The target is subunit III of the cbb3-type cytochrome C oxidase from Sphingomonas sp. YR710, possibly a single domain of it.

Target sequence: MKNKQSPSPSGFHPSREPTHLTPTIMSRKTGWSVPYCSMMLTGARKVPLERAIIIYETTGAKMGPLKDATDAEIAALCHYAHGHSG

Starting antibody Fv (heavy chain H:, light chain L:, each numbered sequentially): VH: EVHLVESGGALVKPGGSLKLSCAASGFDIIRAESSWVRQTPDKRLEWVATINAYGGVTYYPDSVKGQFTISRDNAKNTLYLQMSSLKSEDTAMYYCSISNFILLSYWGQGTSVTVSS VL: DVLMTQTPLSLPVSLGDQASISCKSSQSLLDEDVENDLEWYLQKPGQSPKLLVYKISERASGVPDRFSGSGSGTDFTLKISRVEAEDLGTYYCFQFYLDHGAFGGGTKLEIK

The two are predicted to dock like this:
Amino acid sequence: MKNKQSPSPSGFHPSREPTHLTPTIMSRKTGWSVPYCSMMLTGARKVPLERAIIIYETTGAKMGPLKDATDAEIAALCHYAHGHSG
Amino acid sequence: EVHLVESGGALVKPGGSLKLSCAASGFDIIRAESSWVRQTPDKRLEWVATINAYGGVTYYPDSVKGQFTISRDNAKNTLYLQMSSLKSEDTAMYYCSISNFILLSYWGQGTSVTVSS
Amino acid sequence: DVLMTQTPLSLPVSLGDQASISCKSSQSLLDEDVENDLEWYLQKPGQSPKLLVYKISERASGVPDRFSGSGSGTDFTLKISRVEAEDLGTYYCFQFYLDHGAFGGGTKLEIK
């Protein structure tokens, strides 16, 4: 799958996907409180790796330690991050 | 490989209760948003319940709110749908479905519920 | 609850044709506090539905690039640039808005 936010070429059916993650959306997807989600989105609260993985799994957004990772790198990491619980 | 297998569908009389199960394998179900979707005999799809990943917050349409309860047992890796006060309009094939951004989407093969006198 | 109105109900095509399916929501998806979760599913006869497109325009894994989703607000479209036999079946749109989800009524893509 190509970059979700890449602009489409002219003549290909371009779309503007709603790409922002709001505190309300994040709260619905994770079950965390709206204020907690807001603090992570604004940078008022650090996003630890475990939380960043949950955010990616539930919303697709890359935050904290995952900000610059590729989708493939995150998918591999998420499997290994939970391997010991099996 | 992710698999979902629904069970518990049956013929029940109106007013009866039934609990459906969805056994998941190949993936820890807590990591996904899980839903029940039913398909009525006219082939329309109707969402009936969702439980979100990790946090366990549940959502229902007004048509089944107070009648259906979705739940999850992480130790058994199993999703449930408790149905009560069943009516003829609840007759459908019931599918479980899971999704997240790594897996995207998986559906089971369905379990049939018939509510009839 | 959100109502999703899907047209056409039946879409007869020849293989190789372009197909276009419309889905209209009773609720706008441009609320800044709500991410647009518009999805498209294909159900082939005797099978469970399978996800084709999520977030309006993102193709699920393994979905060919002849499928494209677009739209905003209340109006959404799924296009198939060249229909193949494996594309036949019933297409459903789905939206989860705030705390409720709704499917469209379905569009049966079938050979003329």
């Amino acid at each position: 799958m190509k970059n979700k936010q890449s602009p489409s070429p002219s003549g290909f059916h371009p779309s503007r996907e709603p790409t922002h993650l709001t505190p309300t959306i994040m709260s619905r997807k994770t079950g965390w409180s709206v204020p907690y989600c807001s603090m992570m989105l604004t940078g008022a609260r650090k996003v630890p790796l475990e939380r960043a993985i949950i955010i990616y799994e539930t919303t697709g957004a890359k935050m904290g330690p995952l900000k610059d990772a590729t989708d493939a790198e995150i998918a591999a990491l998420c499997h290994y991050a939970h391997g010991h619980s099996g | 490989e992710v698999h979902l297998v629904e069970s518990g569908g049956a013929l029940v009389k109106p007013g009866g209760s039934l609990k459906l199960s969805c056994a998941a394998s190949g993936f820890d179900i807590i990591r996904a948003e899980s839903s029940w979707v039913r398909q009525t005999p006219d082939k329309r799809l109707e969402w009936v319940a969702t439980i979100n990943a990790y946090g366990g917050v549940t959502y229902y349409p007004d048509s089944v709110k107070g009648q259906f309860t979705i739940s999850r047992d992480n130790a058994k890796n199993t999703l449930y749908l408790q149905m009560s006060s069943l009516k003829s309009e609840d007759t459908a094939m019931y599918y479980c479905s899971i999704s997240n951004f790594i897996l995207l989407s998986y559906w089971g093969q369905g379990t049939s519920v018939t509510v009839s006198s | 609850d959100v109502l999703m109105t899907q047209t056409p109900l039946s879409l007869p095509v020849s293989l190789g044709d372009q197909a276009s399916i419309s889905c209209k929501s009773s609720q706008s998806l441009l609320d800044e506090d709500v991410e647009n979760d518009l999805e498209w599913y294909l159900q082939k006869p005797g099978q469970s539905p399978k996800l084709l497109v999520y977030k309006i325009s993102e193709r699920a894994s393994g979905v060919p690039d002849r499928f494209s989703g677009s739209g905003s607000g209340t109006d959404f479209t799924l296009k198939i640039s060249r229909v193949e036999a494996e594309d036949l079946g019933t297409y459903y749109c789905f939206q989860f808005y705030l705390d409720h989800g709704a499917f469209g009524g379905g569009t049966k893509l079938e050979i003329k």

All structures and outcomes here are computed predictions, not measurements.

Step 1 mutates Y to L at position H:54 and S to P at L:57. H:Y54, in CDR-H2, packs against target I54 and T58 and hydrogen-bonds to E57; L:S57 has no stable contact. The model expects binding to fall sharply, and the starting design remains the incumbent. The variant cannot be placed reliably. Losing the aromatic ring may matter, as may a backbone-constraining proline in CDR-L2.

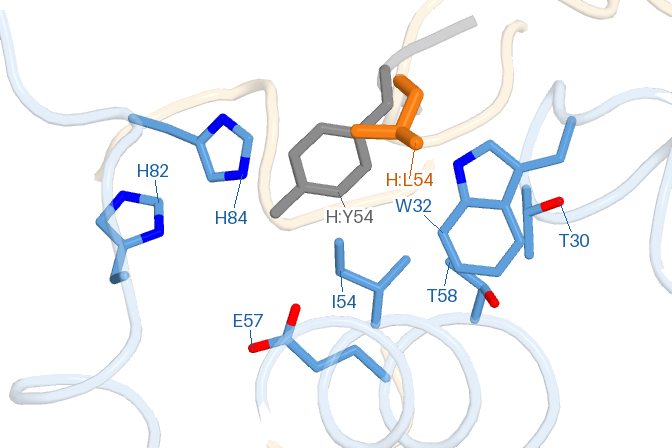
Y to L at H:54 near target I54, E57 and T58, with the old side chain gray, the new one orange and target residues blue. Each close-up shows one of several predicted models, with close polar atoms joined by dashes; the text counts only contacts that most of the models share.

Step 2 changes N to L at H:100, F to W at L:96 and L to S at L:98. H:N100 rests against target E57, L:L98 grazes R28, and L:F96 makes no lasting contact. The predicted verdict is a severely impaired binder, which is discarded. No trustworthy pose emerges. Leucine may be a poor neighbor for charged E57, but the three effects are inseparable.

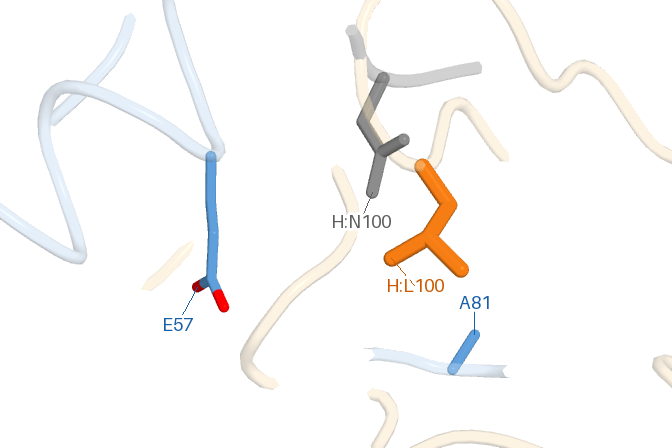
N to L at H:100, with target E57 and A81.

Step 3 introduces Y to R at H:54 and I to Y at H:102. The former contacts target I54, E57 and T58; the latter, in CDR-H3, packs against Y56 and C78. The pair is a large predicted downgrade and is dropped. The pose becomes uncertain. Arginine might pair with E57 but lacks the ring, and tyrosine may crowd isoleucine's site.

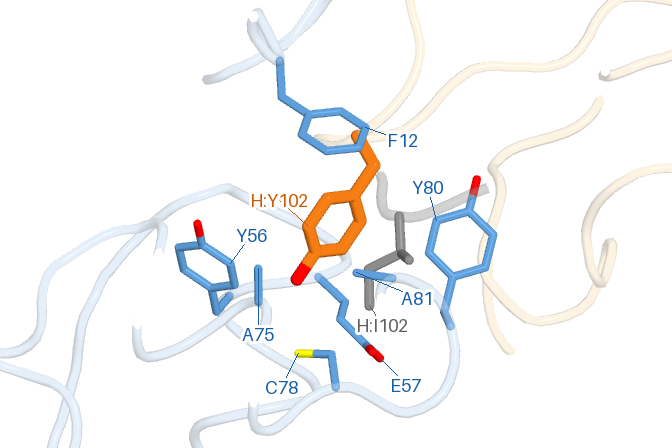
I to Y at H:102, with target Y56, E57, C78 and Y80.

Step 4 combines Y to L at H:54, E to D at L:35 and Y to E at L:54. Besides the H:Y54 contacts, this involves L:E35, which lies against target I25; framework residue L:Y54 has no stable partner. Predicted binding is impaired, and the incumbent stands. Again there is no dependable pose. Removing the H:54 ring is a plausible common cause, although never tested alone.

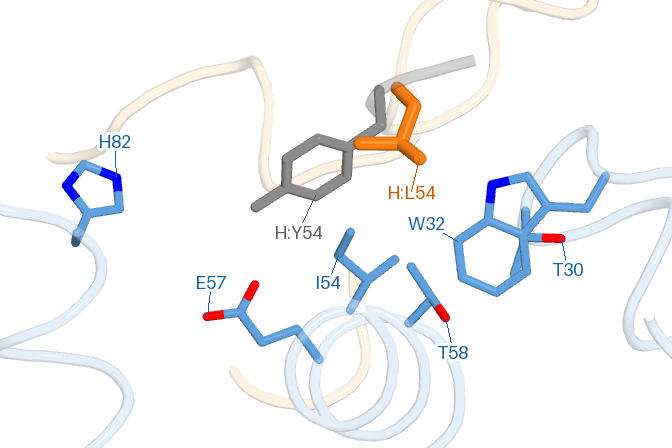
Y to L at H:54, with target I54, E57, T58 and H82.

Step 5 makes A to P at H:53 and Y to F at H:59. H:A53 brushes target K29, T30 and T58, while H:Y59 packs against R28. The model expects binding to fall, so neither is kept. In a shifted pose, H:P53 meets T58 and H:F59 retains R28. These contacts do not explain the decline, though proline may strain CDR-H2.

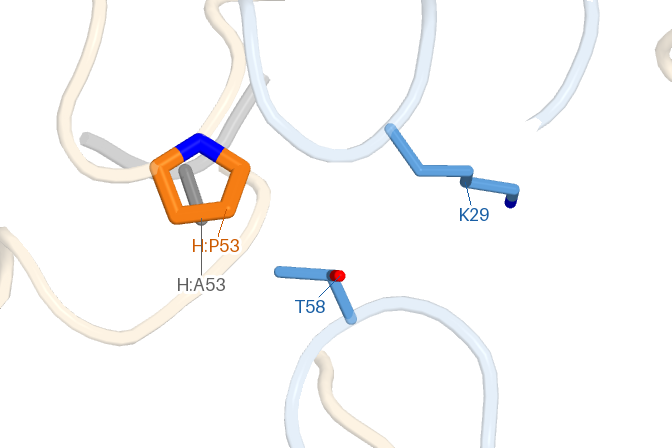
A to P at H:53, with target K29 and T58.

Step 6 tests N to S at H:100, which rests on target E57, and I to V at L:56, which lacks a stable contact. The computed verdict is a roughly equivalent binder, and the incumbent stays. Serine only grazes E57, and valine remains unengaged. As the pose shifts, H:F101 gains R16 but loses packing on E57, and H:I102 loses Y56. Gains and losses may cancel.

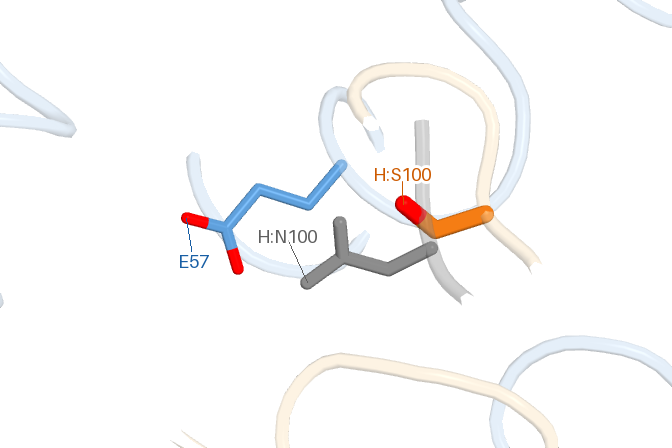
N to S at H:100, with target E57.

Step 7 brings V to H at H:57, A to E at L:60 and L to G at L:98. H:V57 grazes target G31, L:L98 grazes R28, and L:A60 has no regular partner. The set is a predicted upgrade and becomes the incumbent. L:E60 forms a salt bridge with R16, while the other two new residues make no stable contact. The pose shifts, adding H:F101 packing on R16, L:E35 packing on K29 and a hydrogen bond from L:D33 to T22. Charge pairing probably contributes, but it is not isolated.

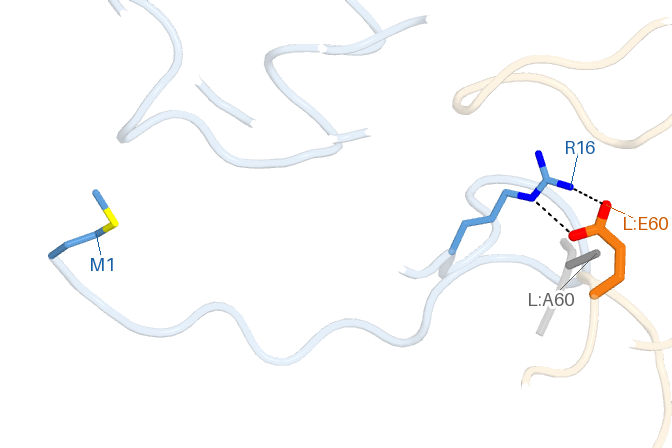
A to E at L:60, with target M1 and R16.

Step 8 mutates G to S at H:55 and Y to Q at L:54. H:G55 lightly touches target T30 and G31; L:Y54 now packs on R16 and E17 and hydrogen-bonds to the E17 backbone. Modelled binding is improved, and both mutations carry forward. H:S55 hydrogen-bonds to the T30 backbone and packs against G31, while L:Q54 retains only R16. With the pose adjusted, L:E35 gains a hydrogen bond to T19 and L:F96 reaches R28. The added polar contacts may outweigh packing lost at T58, E57 and C78.

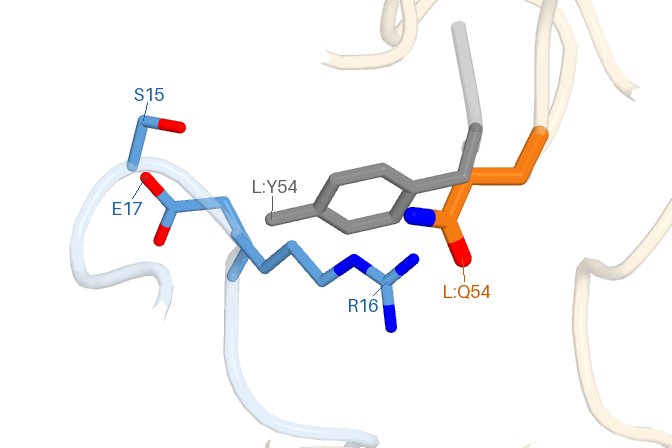
Y to Q at L:54, with target S15, R16 and E17.

Step 9 changes F to N at H:101 and I to T at H:102. H:F101 packs against target R16, Y56, T59 and G60, with backbone hydrogen bonds to R16 and E57; H:I102 packs against Y56 and E57. The model expects binding to fall, and the pair is rejected. H:N101 hydrogen-bonds to T19 and the E17 and T59 backbones, and H:T102 moves onto R16. Both lose Y56 and E57, suggesting that new hydrogen bonds do not replace this hydrophobic packing.

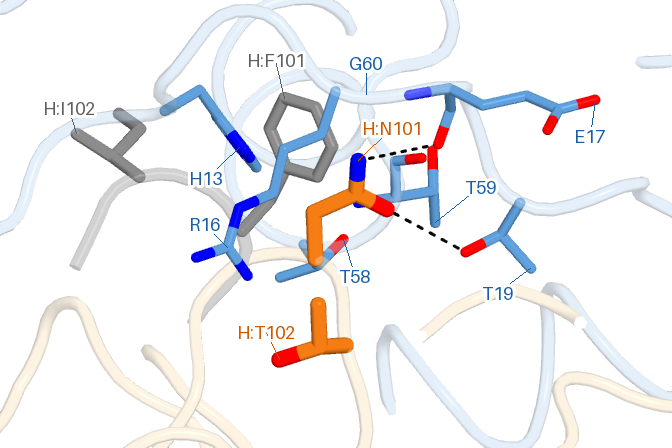
F to N at H:101 and I to T at H:102, with target R16, E17, T19 and T59.

Step 10 pairs Y to F at H:54 with D to E at L:33. H:Y54 packs on target I54 and H82 and hydrogen-bonds to E57 and H82; L:D33 hydrogen-bonds to T22 and touches T24. The predicted verdict is a severely impaired binder, so the incumbent holds. Phenylalanine packs on I54 and E57 but cannot hydrogen-bond. The longer L:E33 bonds to T24 instead of T22, and L:E35 loses its bond to T19. Either disruption could be responsible.

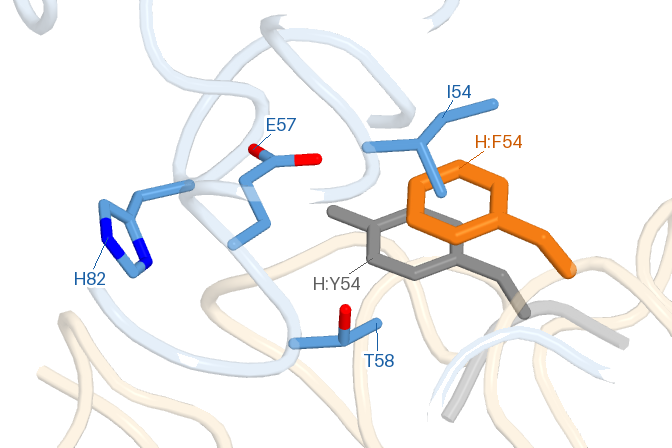
Y to F at H:54, with target I54, E57, T58 and H82.

Step 11 introduces R to L at H:31 and L to P at H:104. H:R31, in CDR-H1, forms a salt bridge with target E57 and both touches and hydrogen-bonds to H82; H:L104 skims H13 and R16. This is a large predicted downgrade and is not retained. H:L31 keeps only the H82 packing, and H:P104 grazes G11 and R16. The lost salt bridge is the likeliest cause, although proline could also distort CDR-H3.

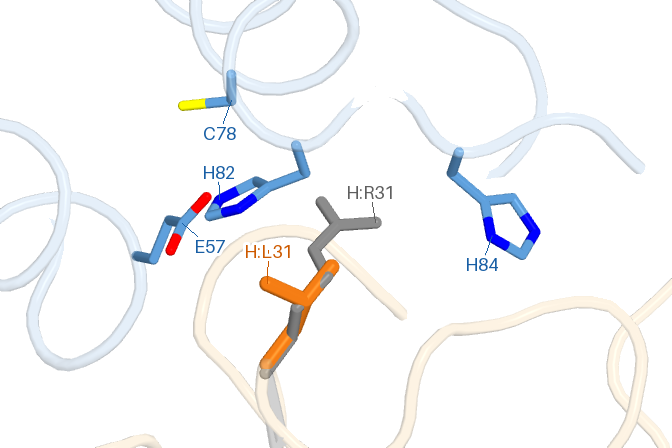
R to L at H:31, with target E57, C78, H82 and H84.

Step 12 makes D to M at H:28, which grazes target H82, and Y to W at H:54, which contacts I54, E57 and H82. Predicted binding is essentially unchanged, as is the incumbent. Methionine finds no partner, and tryptophan keeps I54 without tyrosine's hydrogen bonds. New bonds from H:R31 and H:N52 to the C78 and K29 backbones may compensate. The tyrosine hydroxyl thus appears dispensable in this combination.

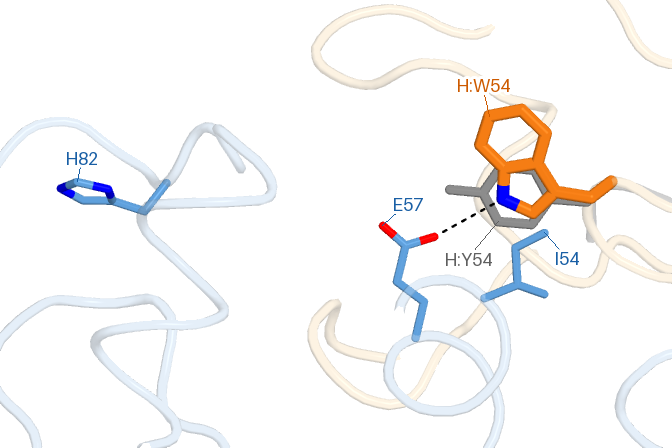
Y to W at H:54, with target I54, E57 and H82.

Step 13 tests L to I at H:104 and S to T at H:105. Both residues skim target R16, and H:L104 also skims H13. The model expects binding to hold about level, and neither is adopted. H:I104 gains a backbone hydrogen bond to G11 and H:T105 still grazes R16, but packing on G31 and E57 is lost elsewhere. These peripheral positions seem to tolerate conservative replacements.

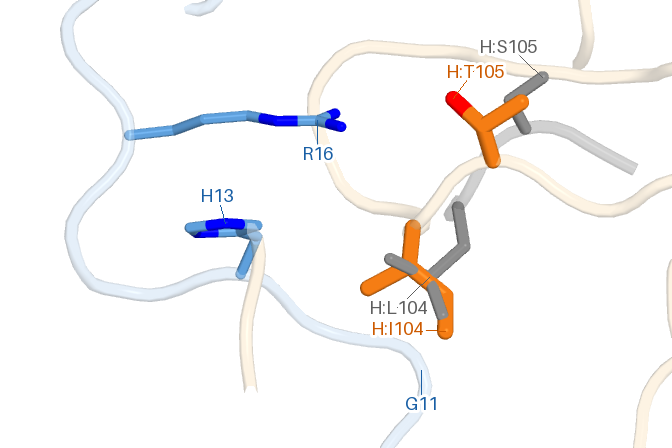
L to I at H:104 and S to T at H:105, with target G11, H13 and R16.

Step 14 combines L to G at H:104, lightly touching target H13 and R16, with G to R at L:98, whose backbone hydrogen-bonds to R28. The computed verdict is an impaired binder, which is set aside. The Fv adopts a different pose, where H:G104 grazes P9 and L:R98 has no stable contact. Arginine may repel R28, and glycine may loosen CDR-H3.

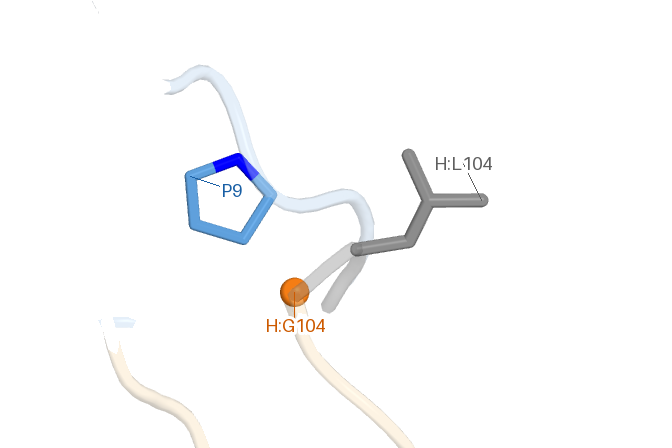
L to G at H:104, with target P9 and the old binder overlaid on the new pose.

Step 15 mutates E to G at L:58 and F to Q at L:96, which pack against target E17 and R28, respectively. The pair is a predicted upgrade and becomes the incumbent. L:G58 loses contact and L:Q96 only brushes R28. In the shifted pose, H:R31 gains packing on E57 and Y80 and a hydrogen bond to Y80, while H:S55 leaves T30 and G31. Relieving repulsion with E17 may help, but the benefit could be indirect.

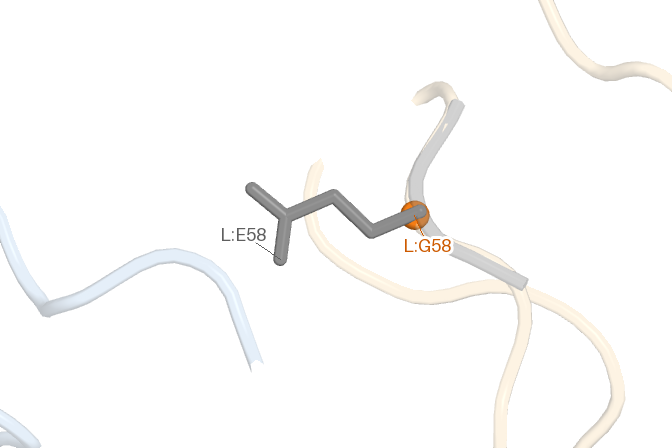
E to G at L:58, with the old binder overlaid on the new pose and no target residue close enough to draw.

The best design carries the mutations of steps 7, 8 and 15. It has a confidently modelled interface and is predicted to bind far better than the start.

Final sequence: VH: EVHLVESGGALVKPGGSLKLSCAASGFDIIRAESSWVRQTPDKRLEWVATINAYSGHTYYPDSVKGQFTISRDNAKNTLYLQMSSLKSEDTAMYYCSISNFILLSYWGQGTSVTVSS VL: DVLMTQTPLSLPVSLGDQASISCKSSQSLLDEDVENDLEWYLQKPGQSPKLLVQKISGRESGVPDRFSGSGSGTDFTLKISRVEAEDLGTYYCFQQYGDHGAFGGGTKLEIK

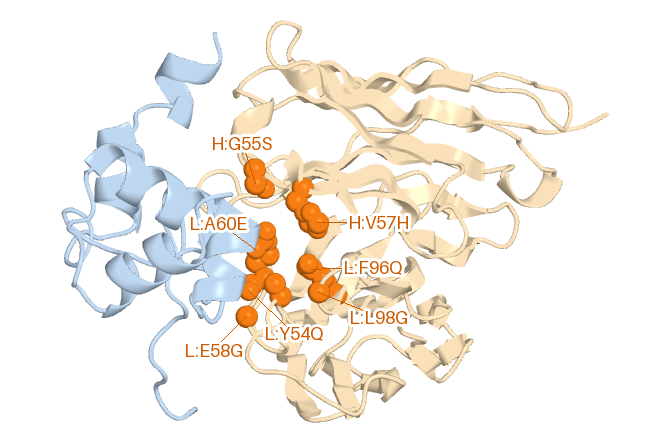
The final complex, with the target pale blue, the binder pale orange and side chains that differ from the start as orange spheres.

The predictions favor a heavy chain centered on target E57: a positive side chain at H:31 to pair with it, tyrosine or possibly tryptophan at H:54 against I54, and hydrophobic H:F101 and H:I102 covering Y56 through G60, C78 and Y80. H:N52 and H:S55 supply small polar groups for the R28 backbone, while H:H57 and H:Y59 pack against that residue.

On the light chain, they favor acids facing the target's basic residues: L:E60 at R16, L:E35 at R28 and K29, and L:D99 at R28. The short L:D33 suits T22, and glycine at L:98 offers R28 a backbone hydrogen bond.

They disfavor uncharged H:31, nonaromatic H:54, small polar residues at H:101 and H:102, a positive charge beside R28, and new prolines in the binding loops. Phenylalanine at H:54 with glutamate at L:33 also fares poorly, and an acid facing E17 may be best avoided. Because every step changes several residues, each single-position preference remains an inference.